# Nanobody mutations against a Collinsella DUF961 protein

Target, a DUF961 domain-containing protein from Collinsella (possibly one domain of it): MAYKLDLNGHRFFLAGNSIAYEYDRATNQRTDKIEGVRFDVVDLQNGYEHLNVLVAGAPTLLFDPDNDEIPTGTEVVFTNLNARPYVGRNGRIAVTASADACRLANQQRGKE

Starting nanobody: EVQLVESGGGLVQAGGSLRLSCVASGITLSNFQTAWYRQPPGNERDWVATIRRERIYYADSVKGRFTVSRDNAKNTLYLQMNSLEPEDTATYYCWDRRNQIWGQGTLVTVSS

The site centers on a target loop whose largely nonpolar stretch, Ala58 to Phe63, leads into the acidic Asp64, Asp66 and Asp68. Target Ile19 and Ile34 provide further nonpolar surface. Numbering is sequential along each chain and follows no antibody scheme, and all mutations are in the nanobody. The structures are computer models, and their binding effects are calculated from them, not measured.

## 1. Positions 57, 97 and 99

The mutations are tyrosine 57 to tryptophan, arginine 97 to lysine and asparagine 99 to aspartate. Tyr57, in CDR2, rests against target Ile19, Ile34 and Pro59. In CDR3, Arg97 touches target Leu62 and hydrogen-bonds to the Leu61 backbone, while Asn99 has no lasting contact.

This mutant is far less likely to bind than the start, by the model. No reliable bound arrangement emerges, so the cause is unresolved.

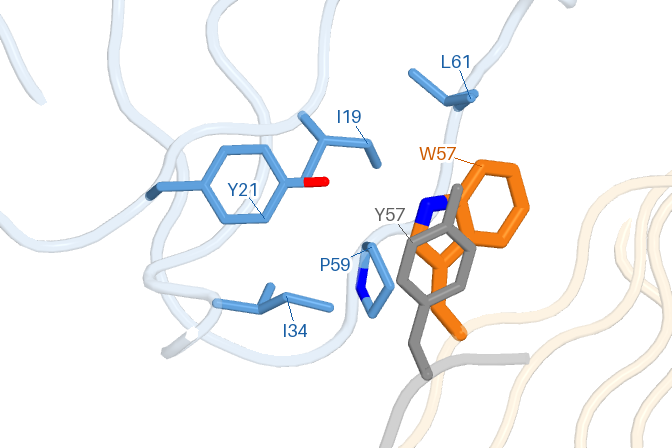
Tyrosine 57 to tryptophan near target Ile19, Ile34 and Pro59, with the old side chain gray, the new one orange and the target blue. Throughout, dashed lines are the polar contacts of just the one model drawn; the text follows the consensus of the predictions, so the two can differ.

## 2. Positions 54, 97 and 100

This mutant changes glutamate 54 to threonine, arginine 97 to tyrosine and glutamine 100 to glutamate. Glu54 lies free in CDR2, Arg97 holds the target's Leu61 backbone, and Gln100, in CDR3, hydrogen-bonds to target Gln107.

The combination is predicted to be damaging. Tyr97 meets target Thr60 and Leu62, Glu100 only grazes Gln107, and Thr54 stays free. The nanobody shifts and its Arg52 loses salt bridges to target Asp64 and Asp66, a plausible cost.

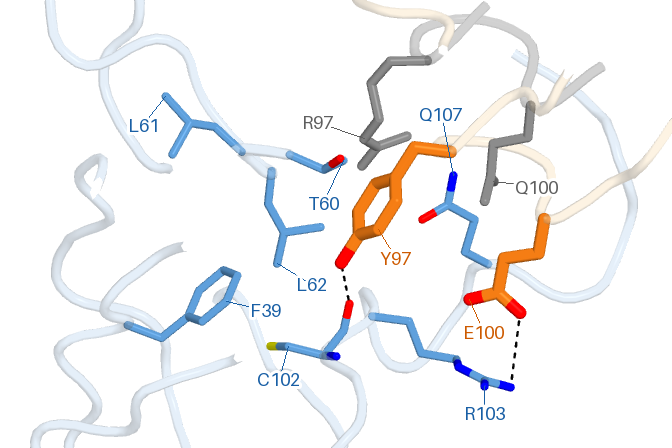
Arginine 97 to tyrosine and glutamine 100 to glutamate near target Thr60, Leu62 and Gln107.

## 3. Positions 50, 53 and 100

Here the mutations are threonine 50 to phenylalanine, arginine 53 to lysine and glutamine 100 to aspartate. In CDR2, Thr50 hardly reaches target Pro59, and Arg53 pairs with Asp64 and touches Asn67. Gln100 bonds to target Gln107.

The mutant comes out ahead in the prediction and becomes the best design so far. Phe50 covers target Ala58, Pro59 and Thr60, Lys53 pairs with Asp66, and Asp100 touches Lys111. Nanobody Gln33 gains a hydrogen bond to the target's Pro59 backbone. Fuller nonpolar packing may help, though no mutation is tested alone.

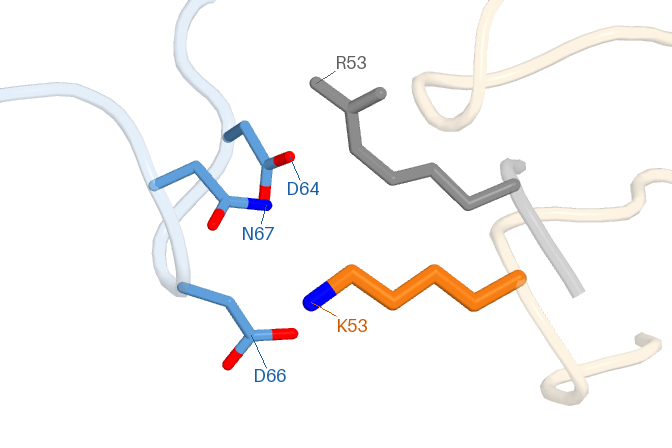
Arginine 53 to lysine beside target Asp64, Asp66 and Asn67.

## 4. Positions 32, 50 and 58

Mutant 3 receives phenylalanine 32 to tyrosine, phenylalanine 50 to leucine and tyrosine 58 to arginine. Phe32, in CDR1, contacts target Leu61, Phe63 and Asp64. Phe50 spans target Ala58 to Thr60, and Tyr58, in CDR2, brushes Ile34.

A weaker binder is expected. Leu50 keeps target Pro59 and Thr60, and Arg58 remains marginal. Tyr32 loses steady contact, perhaps because its hydroxyl suits the nonpolar patch poorly.

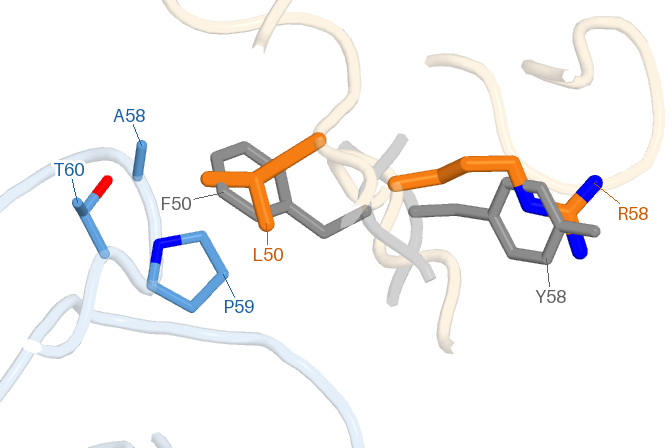
Phenylalanine 50 to leucine and tyrosine 58 to arginine, shown with target Ala58, Pro59 and Thr60.

## 5. Positions 50, 97 and 100

The next mutations are phenylalanine 50 to threonine, arginine 97 to glycine and aspartate 100 to glutamine. The old residues contact target Ala58 to Thr60, the Leu61 backbone and Lys111, respectively.

Together they are predicted to destabilize the complex greatly. Gln100 regains target Gln107, but Thr50 scarcely meets Pro59 and Gly97 holds nothing. The smaller residues probably leave the central loop poorly covered.

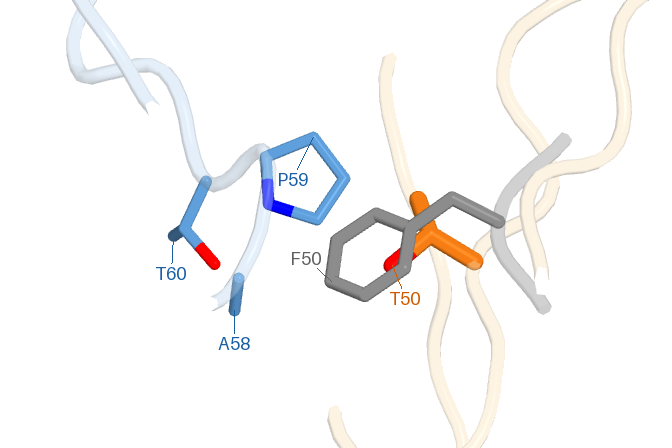
Phenylalanine 50 to threonine beside target Ala58, Pro59 and Thr60.

## 6. Positions 28, 50 and 97

This mutant combines threonine 28 to isoleucine, phenylalanine 50 to threonine and arginine 97 to tyrosine. Thr28, in CDR1, has no regular partner, Phe50 covers target Ala58 to Thr60, and Arg97 bonds to the Leu61 backbone.

It falls far behind mutant 3 in the prediction. Ile28 stays free, while Tyr97 lies along target Thr60 to Leu62 and bonds to the Leu62 backbone. These contacts may not offset the packing that Thr50 again gives up.

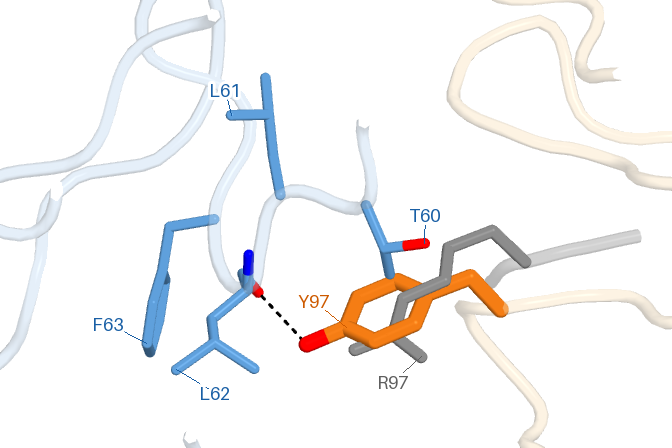
Arginine 97 to tyrosine along target Thr60, Leu61 and Leu62.

## 7. Positions 33, 57 and 97

The changes are glutamine 33 to proline, tyrosine 57 to aspartate and arginine 97 to glycine. Gln33, in CDR1, bonds to the backbone of target Pro59 and Leu61, Tyr57 rests on Ile19 and Ile34, and Arg97 also bonds to Leu61.

By the model, binding becomes much less likely, and the nanobody cannot be placed reliably. Proline and glycine cannot supply those side-chain hydrogen bonds, and aspartate is a poor partner for isoleucines, so each could contribute.

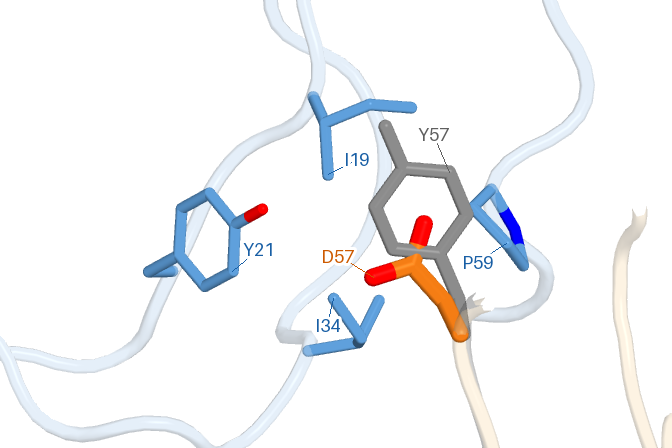
Tyrosine 57 to aspartate, overlaid on the earlier pose, near target Ile19, Ile34 and Pro59.

## 8. Position 97

The only mutation is arginine 97 to isoleucine, replacing a side chain that hydrogen-bonds to the target's Leu61 backbone.

It is predicted to be severely damaging. Ile97 just grazes target Thr60, and nanobody Gln33 and Lys53 lose their bonds to Pro59 and Asp66. A short, branched side chain seems unable to reach far enough along the loop.

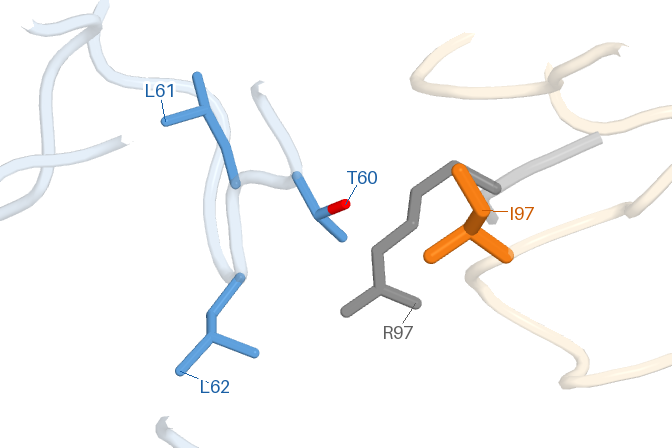
Arginine 97 to isoleucine near target Thr60, Leu61 and Leu62.

## 9. Positions 50, 95 and 98

This mutant carries phenylalanine 50 to glycine, tryptophan 95 to isoleucine and arginine 98 to lysine. Phe50 covers target Ala58 to Thr60. In CDR3, Trp95 leans on target Thr60 and Arg98 pairs with Asp68.

The result is expected to be a far weaker binder, with no dependable model of the complex. Removing the aromatic rings around target Thr60 is a possible cause.

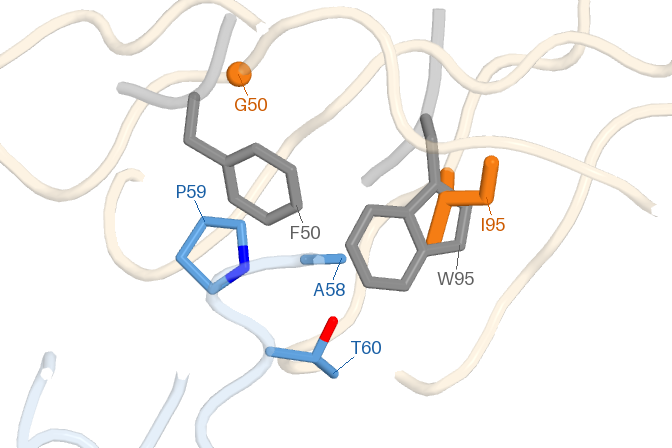
Phenylalanine 50 to glycine and tryptophan 95 to isoleucine around target Ala58, Pro59 and Thr60.

## 10. Positions 50, 55 and 97

The mutations are phenylalanine 50 to leucine, arginine 55 to lysine and arginine 97 to phenylalanine. Phe50 spans target Ala58 to Thr60, Arg55 in CDR2 pairs with Asp66, and Arg97 bonds to the Leu61 backbone.

The set is predicted to stabilize the complex, replacing mutant 3 as the best design so far. Leu50 holds target Pro59 and Thr60, Lys55 keeps the salt bridge, and Phe97 lies against Thr60 and Leu62. Nanobody Arg52 takes over the Pro59 backbone bond from Gln33. Ring packing may compensate for the hydrogen bond lost at position 97, although the credit cannot be divided.

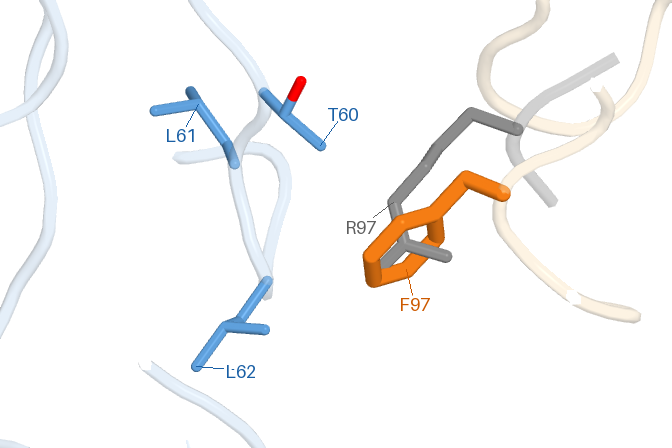
Arginine 97 to phenylalanine beside target Thr60, Leu61 and Leu62.

## 11. Position 53

Mutant 10 receives lysine 53 to arginine, which restores the starting residue. Lys53 now only skims target Asp64 and Asn67.

The mutation is predicted to be advantageous, giving a new best design so far. Arg53 forms salt bridges with target Asp64 and Asp68 and touches Asn67. Its broad guanidinium group probably spans these carboxylates better than lysine's amine can.

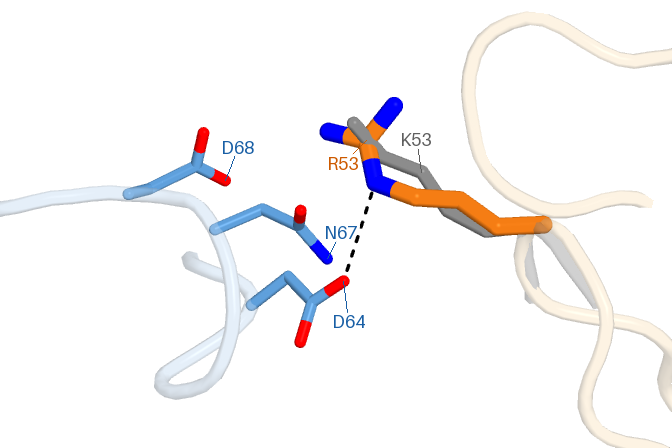
Lysine 53 to arginine among target Asp64, Asn67 and Asp68.

## 12. Position 52

Mutant 11 receives arginine 52 to asparagine. Arg52, in CDR2, bonds to the target's Pro59 backbone and lies against Leu61 and Asp64.

The model makes this mutant less likely to bind. Asn52 loses the hydrogen bond and hardly reaches Leu61 or Asp64, suggesting that the position benefits from both length and a polar tip.

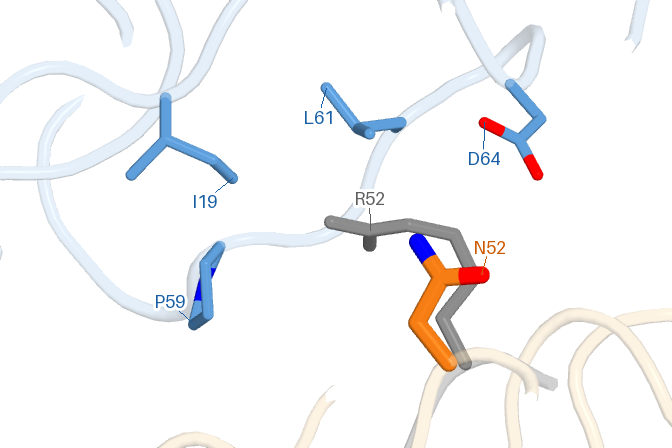
Arginine 52 to asparagine near target Pro59, Leu61 and Asp64.

## 13. Positions 32, 50 and 52

The mutations are phenylalanine 32 to tyrosine, leucine 50 to glycine and arginine 52 to lysine. Phe32 now contacts target Leu62 and Phe63, Leu50 covers Pro59 and Thr60, and Arg52 reaches Pro59, Leu61 and Asp64.

The prediction puts this mutant far behind, without a trustworthy pose. Gly50 may leave a cavity, but the other mutations could matter as much.

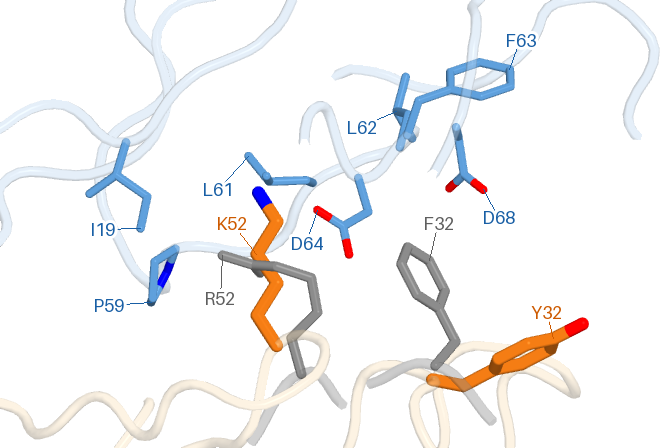
Arginine 52 to lysine and phenylalanine 32 to tyrosine, overlaid on the earlier pose, near target Pro59 and Leu61 to Asp64.

## 14. Positions 32, 50 and 58

This mutant has phenylalanine 32 to valine, leucine 50 to methionine and tyrosine 58 to histidine. Phe32 touches target Leu62 and Phe63, Leu50 meets Pro59 and Thr60, and Tyr58 brushes Ile34.

It is expected to be a weaker binder. Met50 extends to target Ala58, but Val32 and His58 hold no steady contact. Losing the packing of Phe32, as in mutant 4, is a likely cost.

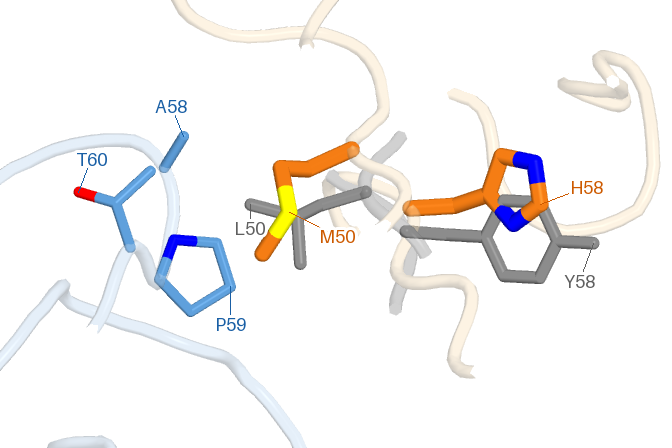
Leucine 50 to methionine and tyrosine 58 to histidine, shown with target Ala58, Pro59 and Thr60.

## 15. Positions 52, 57 and 97

The changes are arginine 52 to valine, tyrosine 57 to phenylalanine and phenylalanine 97 to methionine. Arg52 bonds to the target's Pro59 backbone, Tyr57 contacts Ile19, Ile34 and Pro59, and Phe97 meets Thr60 and Leu62.

Strong destabilization of the complex is predicted. Val52 still touches target Leu61 and Asp64 but cannot form the hydrogen bond, Phe57 loses Pro59, and Met97 loses Leu62. These losses probably add up.

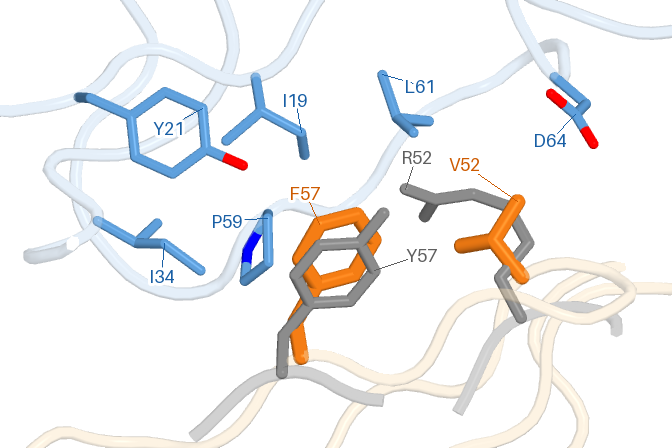
Tyrosine 57 to phenylalanine and arginine 52 to valine near target Ile19, Ile34, Pro59 and Leu61.

## 16. Positions 33, 55 and 97

Here the mutations are glutamine 33 to asparagine, lysine 55 to glycine and phenylalanine 97 to tyrosine. Gln33 touches target Thr60 and bonds to the Leu61 backbone, Lys55 pairs with Asp66, and Phe97 rests on Thr60 and Leu62.

The combination is predicted to be very damaging. Asn33 keeps its contacts, and Tyr97 trades packing for a bond to the target's Leu62 backbone. Gly55 abandons target Asp66 and nanobody Arg53 loses Asp68, so weaker charge pairing may contribute.

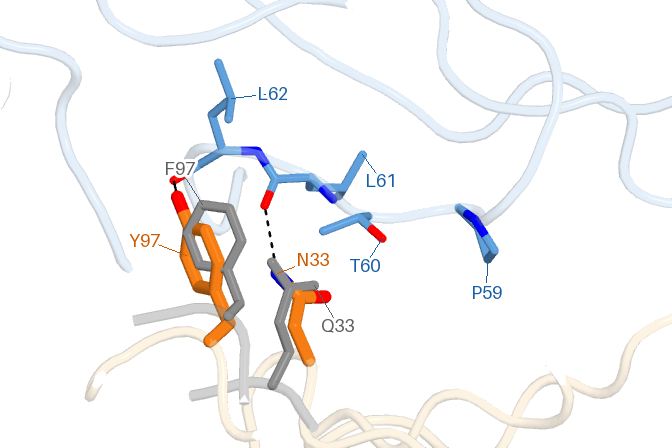
Phenylalanine 97 to tyrosine and glutamine 33 to asparagine along target Pro59 to Leu62.

## 17. Positions 52, 97 and 99

This mutant combines arginine 52 to isoleucine, phenylalanine 97 to tyrosine and asparagine 99 to glutamate. Arg52 reaches target Pro59, Leu61 and Asp64, Phe97 covers Thr60 and Leu62, and Asn99 is free.

It is far less likely to bind, by the model. Tyr97 touches target Arg109 and bonds to the backbone of Leu62 and Gly110, while Glu99 stays free. Ile52 retains only target Leu61, and nanobody Arg53 loses Asn67 and Asp68, which probably outweighs the new bonds.

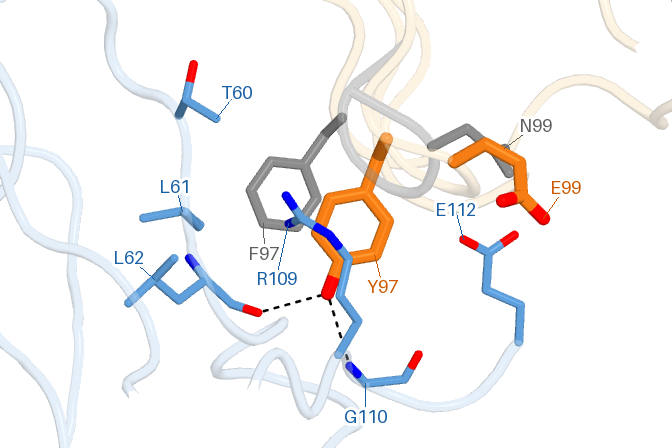
Phenylalanine 97 to tyrosine and asparagine 99 to glutamate near target Leu62, Arg109 and Gly110.

## The best design and the target's preferences

Mutant 11 is the best overall: EVQLVESGGGLVQAGGSLRLSCVASGITLSNFQTAWYRQPPGNERDWVALIRREKIYYADSVKGRFTVSRDNAKNTLYLQMNSLEPEDTATYYCWDFRNDIWGQGTLVTVSS

It differs from the start at Leu50, Lys55, Phe97 and Asp100, and is expected to be a much stronger binder, with a confidently modelled interface.

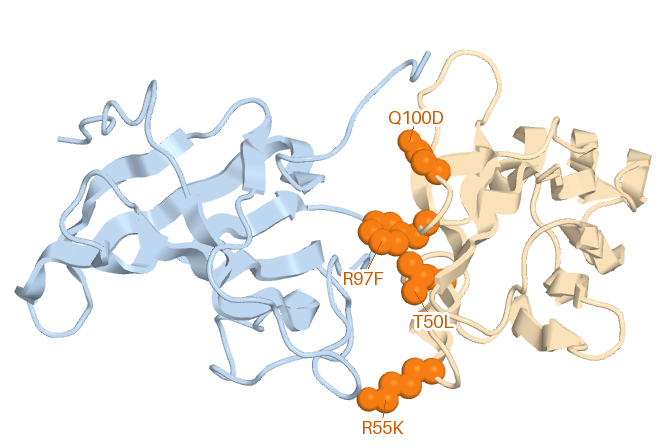
The final complex, with the target pale blue, the nanobody pale orange and side chains that differ from the start as orange spheres.

The predictions favor large nonpolar side chains along the target's loop from Ala58 to Phe63, supplied by nanobody Phe32, Trp47, Leu50, Trp95 and Phe97, with Tyr57 covering target Ile19 and Ile34. Nanobody Gln33 and Arg52 add hydrogen bonds to the loop's backbone. The acidic stretch suits positive charge: arginine at 53 for target Asp64 and Asp68, and lysine or arginine at 55 for Asp66. At the edge, nanobody Asp100 pairs with target Arg109.

The predictions argue against asparagine in place of Arg52, lysine in place of Arg53 in the final design, and isoleucine in place of Arg97, each tested alone. Evidence from combined mutations is less direct, but it disfavors other substitutes at 52, glycine or threonine at 50, glycine at 55, tyrosine or glycine at 97, and replacing Phe32 or Tyr57.